The site on RnpM, an RNase P modulator from Adlercreutzia, poses a mixed chemical problem. Its helices present small and hydrophobic residues interspersed with charged ones, so a nanobody must cover the nonpolar surface without leaving charges buried and unpaired. All structures here are modeled, and every effect on binding is a prediction drawn from them, not a measurement.

Target sequence: MPIQTNKRQRTCISCGATREKGGLFRIVRPAEGPVAFDGSGRRSGRGAYVCSGACLAAARKTRKLERALRCKVTDEDYDRVLRELALAEASEQNEE

Starting nanobody: QVKLQESGGGLVQPGGSLRLSCASSVPLDSLYSIGWYRQAPGKQRELVAGIYDGVLLIYADSVKGRFTISRDDAKNTVFLQMNSLTTEDTAVYYCNAKGLDPSSGESYWGQGTQVTVSS

Here is the predicted structure of the unmutated complex.
């Protein structure tokens, strides 16, 4: 087993990749309100992490997202989260 | 490997319309996303419109109400109908697709098609 520091690392719930938290997108189940995309990474609540929109879509279809958040994720919640994640992802592709 | 071929670009007057096409070498339902980006000289490439997870349509605020993305699954083709064009829409338009395989994260780009809006 390799020895390494895991400070602030998280694992993508879909593909299992491990990165520092800034290298993954966070979805949050807040104490109040619906499941949401957490662009800042600092919202309170149970978090789940994915590498990309494709990972989010796969996690949704395999029910890994609901399992990770321990709650029902409605289609409306998923569509809203995917929209915000896809826009954030598109902004990162614009960097030179 | 996904190959994308854009067509339909050209020169158009302000207020005019164009329809772009993007033909995919694979069925569209094998993709997580497919859509359009554009890049004007000296600017960053930006999302214009896309179809995500088969059904979710996303438009940039700057094109909302003027552009419409659509698909023909039998032809593996996505279209961008661009209406009420302005000089700010002048750019190279690129088709982009991402596959369903979550482990790869691969993104595929077409060669681009030039759209020029000028008097």
């Amino acid at each position: 087993m390799p020895i390494q520091t895991n400070k602030r690392q998280r694992t993508c719930i879909s593909c299992g990749a491990t990165r520092e938290k800034g290298g993954l997108f966070r979805i949050v189940r807040p104490a109040e309100g619906p499941v949401a995309f957490d662009g800042s990474g600092r919202r309170s609540g149970r978090g789940a992490y994915v590498c990309s929109g494709a990972c989010l879509a796969a996690a949704r279809k395999t029910r890994k997202l609901e399992r990770a958040l321990r709650c029902k994720v409605t289609d409306e919640d998923y569509d809203r989260v995917l929209r915000e994640l896809a826009l954030a992802e598109a902004s990162e592709q614009n960097e030179e | 490997q996904v190959k994308l071929q854009e067509s339909g670009g050209g020169l158009v007057q302000p207020g005019g319309s164009l329809r772009l096409s993007c033909a995919s070498s694979v069925p569209l339902d094998s993709l997580y996303s497919i859509g359009w980006y554009r890049q004007a000289p000296g600017k960053q490439r930006e999302l214009v419109a896309g179809i995500y997870d088969g059904v979710l349509l996303i438009y940039a605020d700057s094109v909302k109400g003027r552009f419409t993305i659509s698909r023909d699954d039998a032809k593996n083709t996505v279209f961008l109908q661009m209406n009420s064009l302005t000089t700010e829409d002048t750019a190279v338009y690129y088709c982009n697709a991402k596959g369903l395989d979550p482990s790869s994260g691969e993104s595929y780009w077409g060669q681009g098609t030039q759209v020029t809006v000028s008097s």

Numbering is sequential along each chain and follows no antibody scheme. Mutations are always in the binder.

## Round 1

Y52F and I58V in CDR2 are combined with S107Q in CDR3. Y52 rests on target A86, I58 lies against target R83 and L87, and S107 grazes target Q93. The predicted call is better, and all three are kept. F52 and V58 retain the old contacts, Q107 hydrogen-bonds to Q93, and binder D53 gains contact with target A57. The new bond may help, but no mutation can be credited individually.

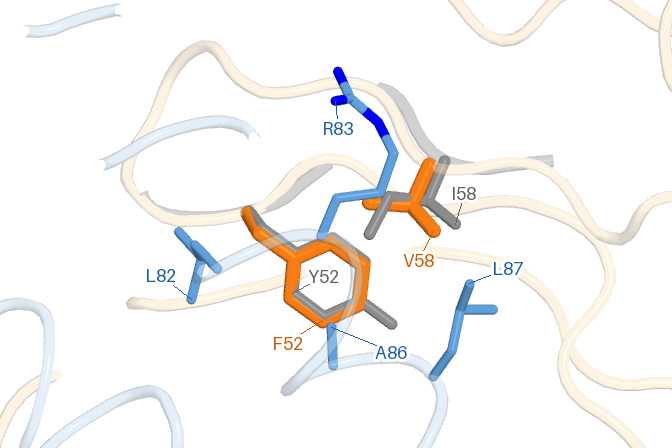
I58V and Y52F beside target L82, R83, A86 and L87, with old side chains gray, new ones orange and target residues blue. Only one of the repeated predictions is pictured each time, with dashes for its possible hydrogen bonds; the text follows the consensus of the predictions, so the two can differ.

## Round 2

L56R replaces a CDR2 leucine that sits against target D79, L82 and R83. Binding-wise, the variant is predicted to be severely impaired, and it is discarded. No reliable pose emerges. Arginine could in principle pair with D79, but its length and its charge near R83 probably outweigh that.

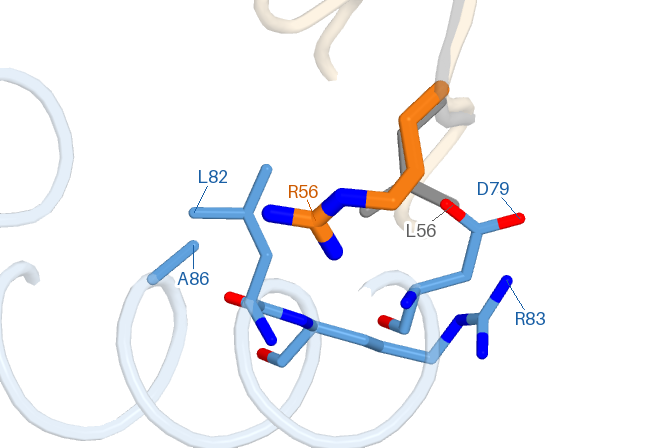
L56R laid onto the earlier pose, near target D79, L82, R83 and A86.

## Round 3

D53V, V58I and Q107D are made together. In CDR2, D53 touches target A57, forms a salt bridge with K61 and hydrogen-bonds to Y78. Binder V58 covers target R83 and L87, and Q107 bonds to target Q93. Once these mutations are made, the predicted interaction is badly undermined, and none is kept. The complex cannot be modeled with confidence. Losing the aspartate's polar bonds is a plausible cause, though not isolated here.

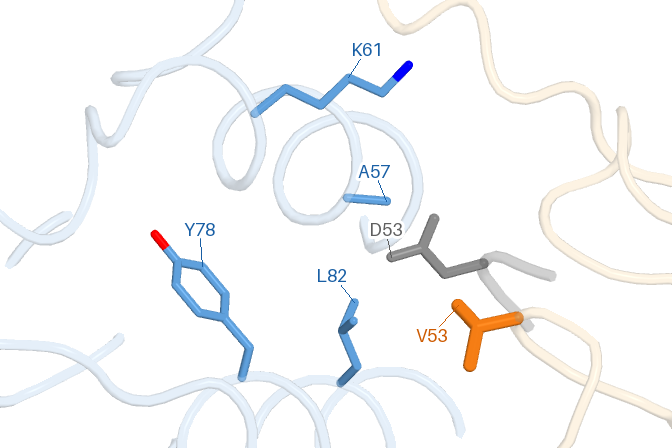
D53V with target A57, K61, Y78 and L82.

## Round 4

L56V shortens the side chain facing target D79, L82 and R83. The variant is predicted to bind more strongly, and it becomes the best design so far. Valine reaches the same residues, while binder F52 now also meets target L82. A smaller hydrophobic group may let CDR2 settle more snugly against the helix.

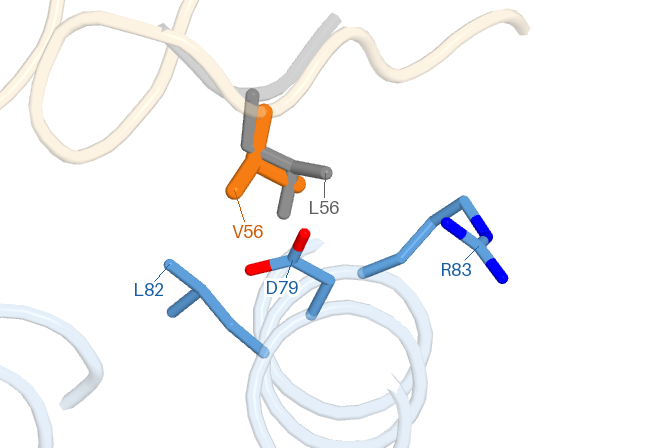
L56V with target D79, L82 and R83.

## Round 5

L57P in CDR2 accompanies G99L and P102G in CDR3. L57 only brushes target R83, G99 has no lasting contact, and P102 lies on target A54 and C55. In terms of predicted binding, the set is a step backward and is dropped. P57 and L99 add no contacts, and G102 merely skims target S52 and A54. Lost proline packing could be responsible, although all three mutations also alter backbone flexibility.

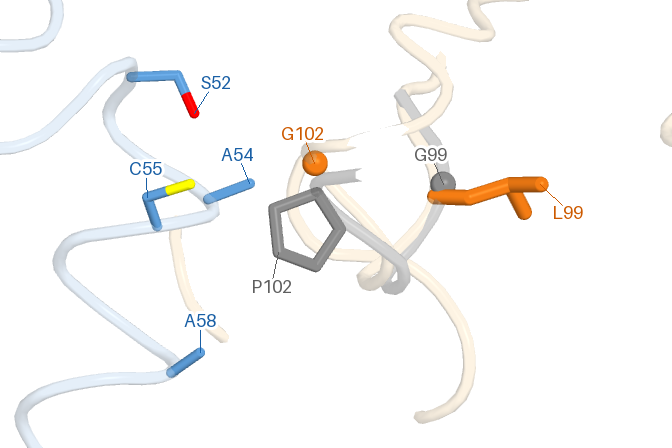
P102G and G99L near target S52, A54, C55 and A58.

## Round 6

P102M puts a long, flexible side chain in place of the ring that touches target A54 and C55. The computed call is worse, so proline stays. Methionine keeps both contacts and also reaches target A58, so contacts alone do not explain the loss. Proline's rigidity may help hold CDR3 in shape.

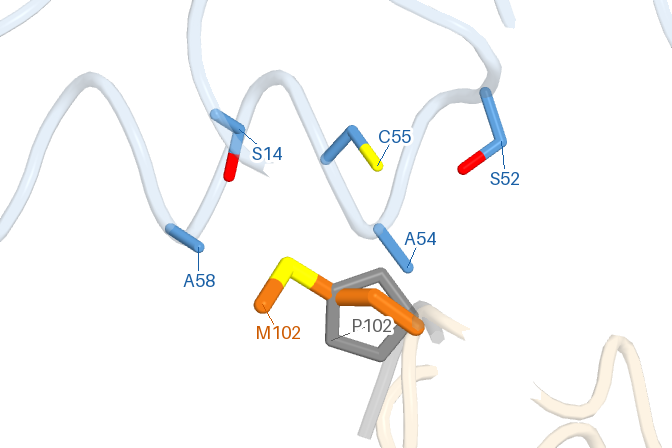
P102M with target S14, S52, A54, C55 and A58.

## Round 7

V55S changes a CDR2 residue that has no consistent contact with the target. Binding-wise, the variant is predicted to be improved, and it is carried forward. Serine makes no steady contact either, leaving the gain unexplained by the interface. A small polar residue may simply suit this part of the loop.

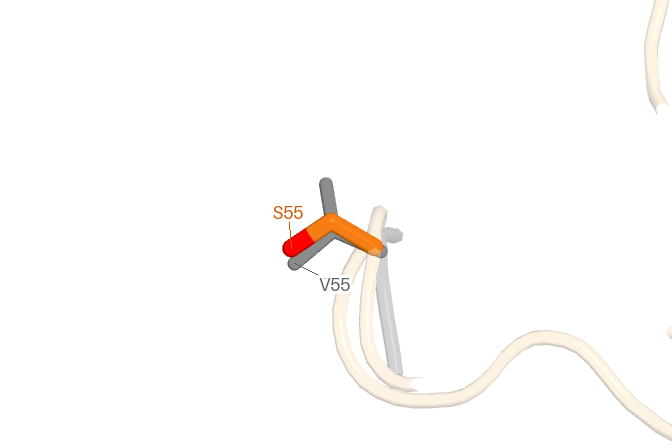
V55S, with no target residue close enough to be drawn.

## Round 8

Y32W in CDR1 is joined by V58D and Y59W in CDR2. Y32 lies over target G53, A54 and A57 and hydrogen-bonds to the G53 backbone. Binder V58 covers target R83 and L87, while Y59 grazes L87. With these mutations, the modeled interaction is greatly weakened, and the set is rejected. No trustworthy pose is found. Tryptophan at 32 lacks the hydroxyl, and aspartate at 58 would put a charge against L87; either could be responsible.

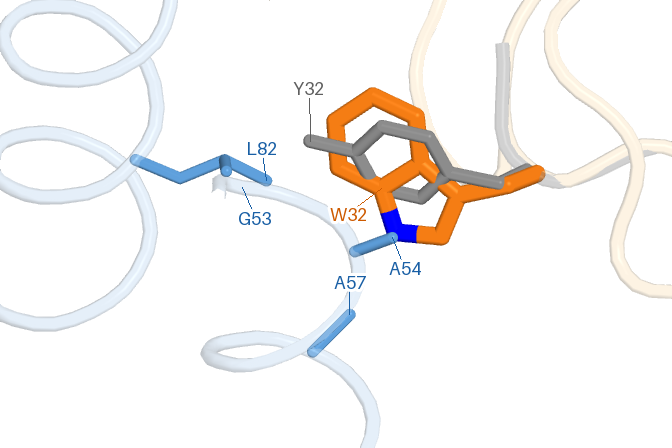
Y32W laid onto the earlier pose, near target G53, A54, A57 and L82.

## Round 9

Y32L substitutes an aliphatic side chain for the tyrosine that bonds to target G53 and covers G53, A54 and A57. The variant is expected to bind far more weakly than the best design so far and is set aside. Leucine touches G53 and A54 but loses A57 and the hydrogen bond. Binder D53 also trades packing on target A57 for packing on Y78. Hydrophobicity alone apparently cannot replace tyrosine's reach and hydroxyl.

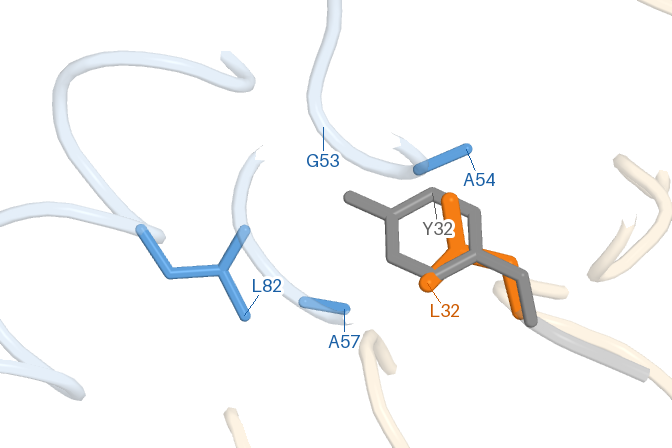
Y32L with target G53, A54, A57 and L82.

## Round 10

L57K introduces a positive charge where leucine only brushes target R83. In terms of predicted binding, it is neither a clear gain nor a clear loss, and leucine is retained. Lysine makes the same marginal contact, suggesting that this side chain points mostly into solvent.

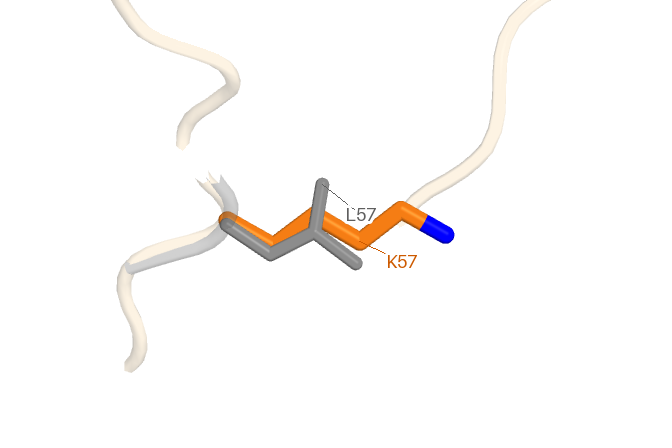
L57K, with no target residue close enough to be drawn.

## Round 11

D53V, now on its own, removes the carboxylate that pairs with target K61 and Y78 beside A57. The predicted call is far worse, and aspartate stays. Valine touches target A57 and L82 but can form neither polar bond. Binder Y32 and framework R45 also lose their hydrogen bonds to target G53 and N94, respectively. The aspartate thus appears to position the wider interface, and its loss could suffice to explain round 3.

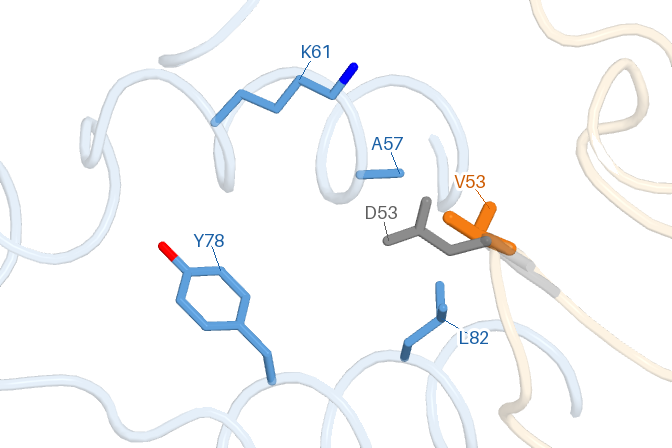
D53V as a single mutation, with target A57, K61, Y78 and L82.

## Round 12

Y32R places a long, charged side chain where tyrosine covers target G53, A54 and A57. Binding-wise, the variant is computed to be heavily impaired, and it is not kept. Its pose is too uncertain to interpret. Arginine can donate hydrogen bonds, but its charge is probably a poor match for this glycine and alanine surface.

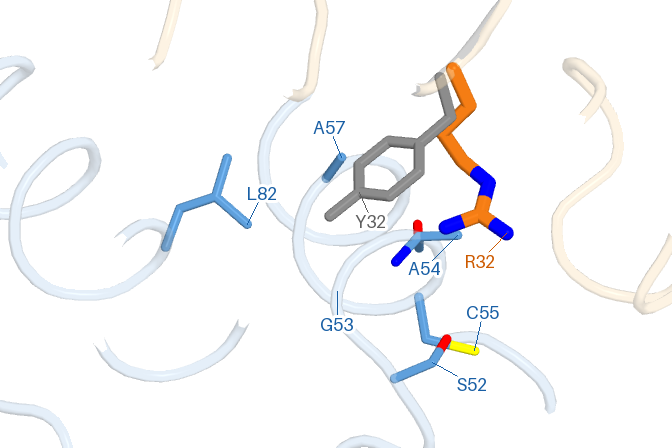
Y32R laid onto the earlier pose, near target S52, G53, A54, C55, A57 and L82.

## Round 13

F52Y restores the hydroxyl to the ring resting on target L82 and A86. Once it is made, the predicted interaction is roughly preserved, and the best design so far keeps phenylalanine. Tyrosine touches the same residues, so the shared ring seems to do the work.

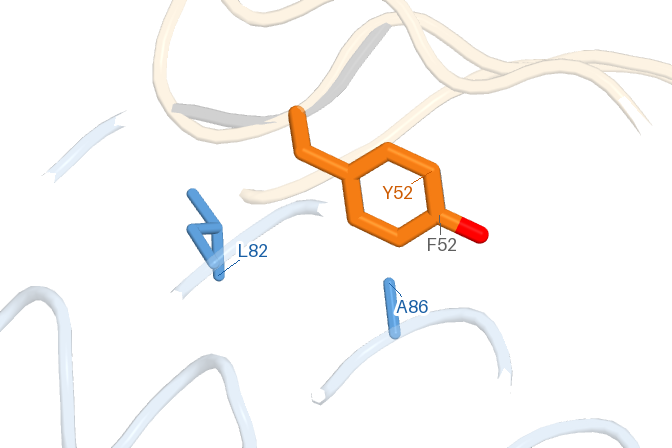
F52Y with target L82 and A86.

## Round 14

F52Y is combined with V56T and, in CDR3, L100E. F52 contacts target L82 and A86, V56 now contacts target D79 and L82, and L100 grazes target K61. The variant is expected to bind more weakly, and it is dropped. Y52 keeps its contacts, and T56 adds a hydrogen bond to D79 and contact with target R83. E100 only skims target A54 and K61, forming no salt bridge, while framework Q44 loses its hold on target N94. Since F52Y alone is about neutral, the cost probably comes from V56T, L100E or both.

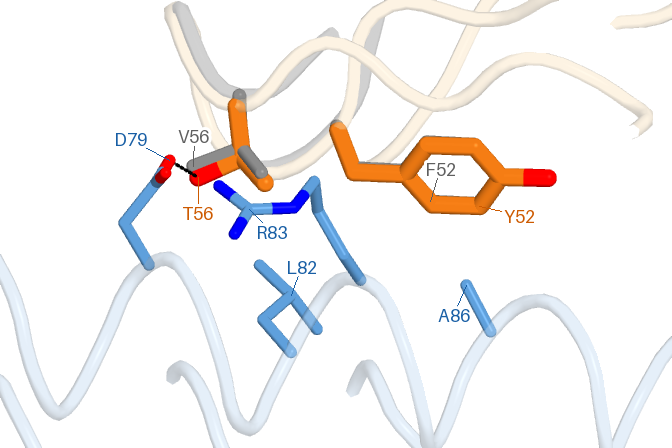
V56T and F52Y with target D79, L82, R83 and A86.

## Round 15

V56L and L57T in CDR2 are made with D101E in CDR3. V56 sits on target D79 and L82, L57 brushes target R83, and D101 has no stable contact. In terms of predicted binding, this is a step down, and none is adopted. T57 and E101 remain peripheral, and binder K98 gains a salt bridge with target E89. L56 reaches R83, but binder F52 loses target L82. This mirrors round 4 and points to the larger leucine, without excluding the other mutations.

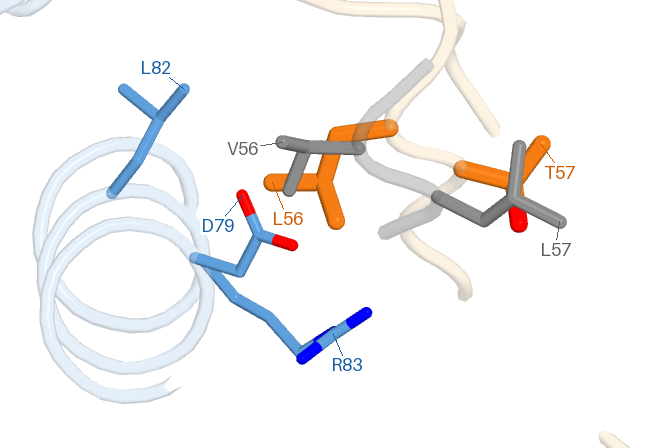
V56L and L57T with target D79, L82 and R83.

## Round 16

Y32G removes the side chain that spans target G53, A54 and A57. The modeled call is far worse, so tyrosine remains. Glycine makes only glancing contact with A54, and the nanobody takes up a different pose. Tyrosine therefore seems to help set the binder's orientation.

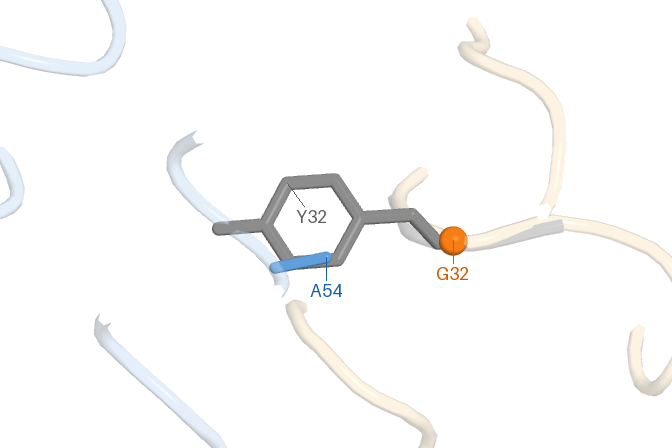
Y32G near target A54, with the old binder laid onto the new pose.

## Round 17

L57E places a negative charge at the position that grazes target R83. Binding-wise, the variant is predicted to be essentially unchanged, and it is not adopted. Glutamate stays on the fringe of R83 without forming a salt bridge. Tolerance of either charge supports the view that this side chain is largely exposed.

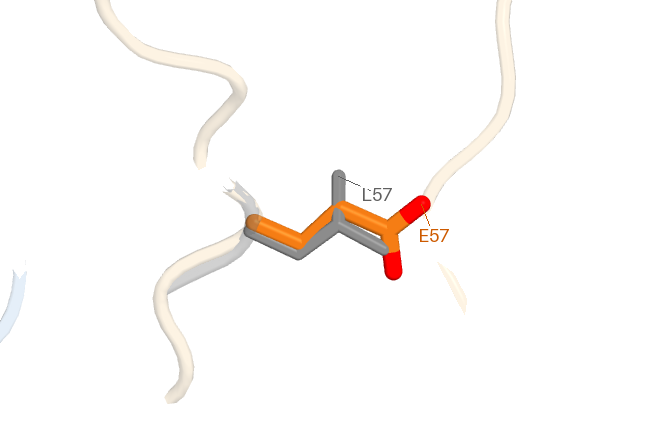
L57E, with no target residue close enough to be drawn.

## Round 18

V58K replaces the valine lying against target R83 and L87. Once it is made, the predicted interaction is severely undermined, and valine is retained. No dependable pose results. Lysine would probably crowd the site and place its charge beside both an arginine and a nonpolar leucine.

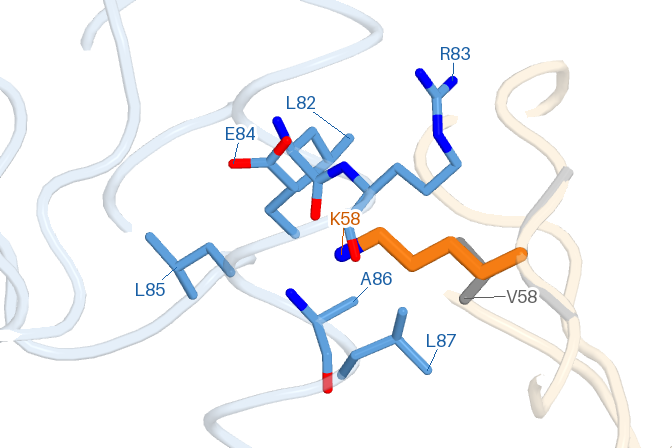
V58K laid onto the earlier pose, near target L82, R83, E84, L85, A86 and L87.

## The final design

The best design overall comes from round 7 and carries Y52F, V55S, L56V, I58V and S107Q. It is predicted to bind far better than the starting nanobody, and its interface is modeled with confidence.

Final sequence: QVKLQESGGGLVQPGGSLRLSCASSVPLDSLYSIGWYRQAPGKQRELVAGIFDGSVLVYADSVKGRFTISRDDAKNTVFLQMNSLTTEDTAVYYCNAKGLDPSSGEQYWGQGTQVTVSS

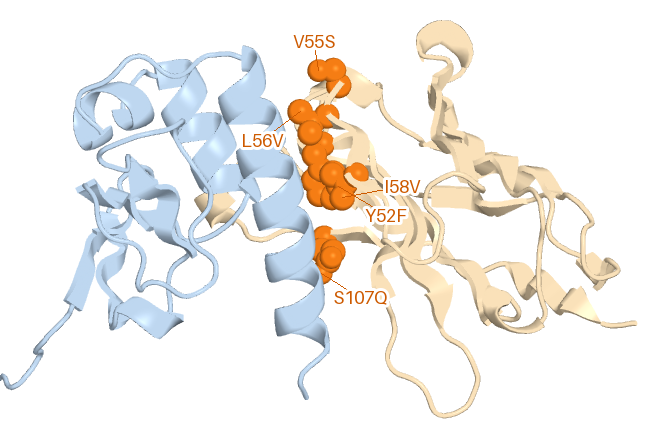
The whole final complex, with the target pale blue, the binder pale orange and side chains that differ from the start as orange spheres.

The predictions favor two anchors: tyrosine at binder position 32, covering target G53, A54 and A57 and bonding to the G53 backbone, and aspartate at 53, pairing with target K61 and Y78. Alongside them, they favor an aromatic ring at 52 over target L82 and A86, and compact hydrophobic residues at 56, against target D79 and L82, and at 58, against target R83 and L87. Proline is preferred at 102, on target A54 and C55, and serine over valine at 55. Framework Q44 and R45 bond to target N94 and L47 covers target A90, though these positions are untested. Position 57 accepts either charge.

The models argue against replacing either anchor, introducing long, positively charged side chains at 56 or 58, and assuming that an extra contact means stronger predicted binding.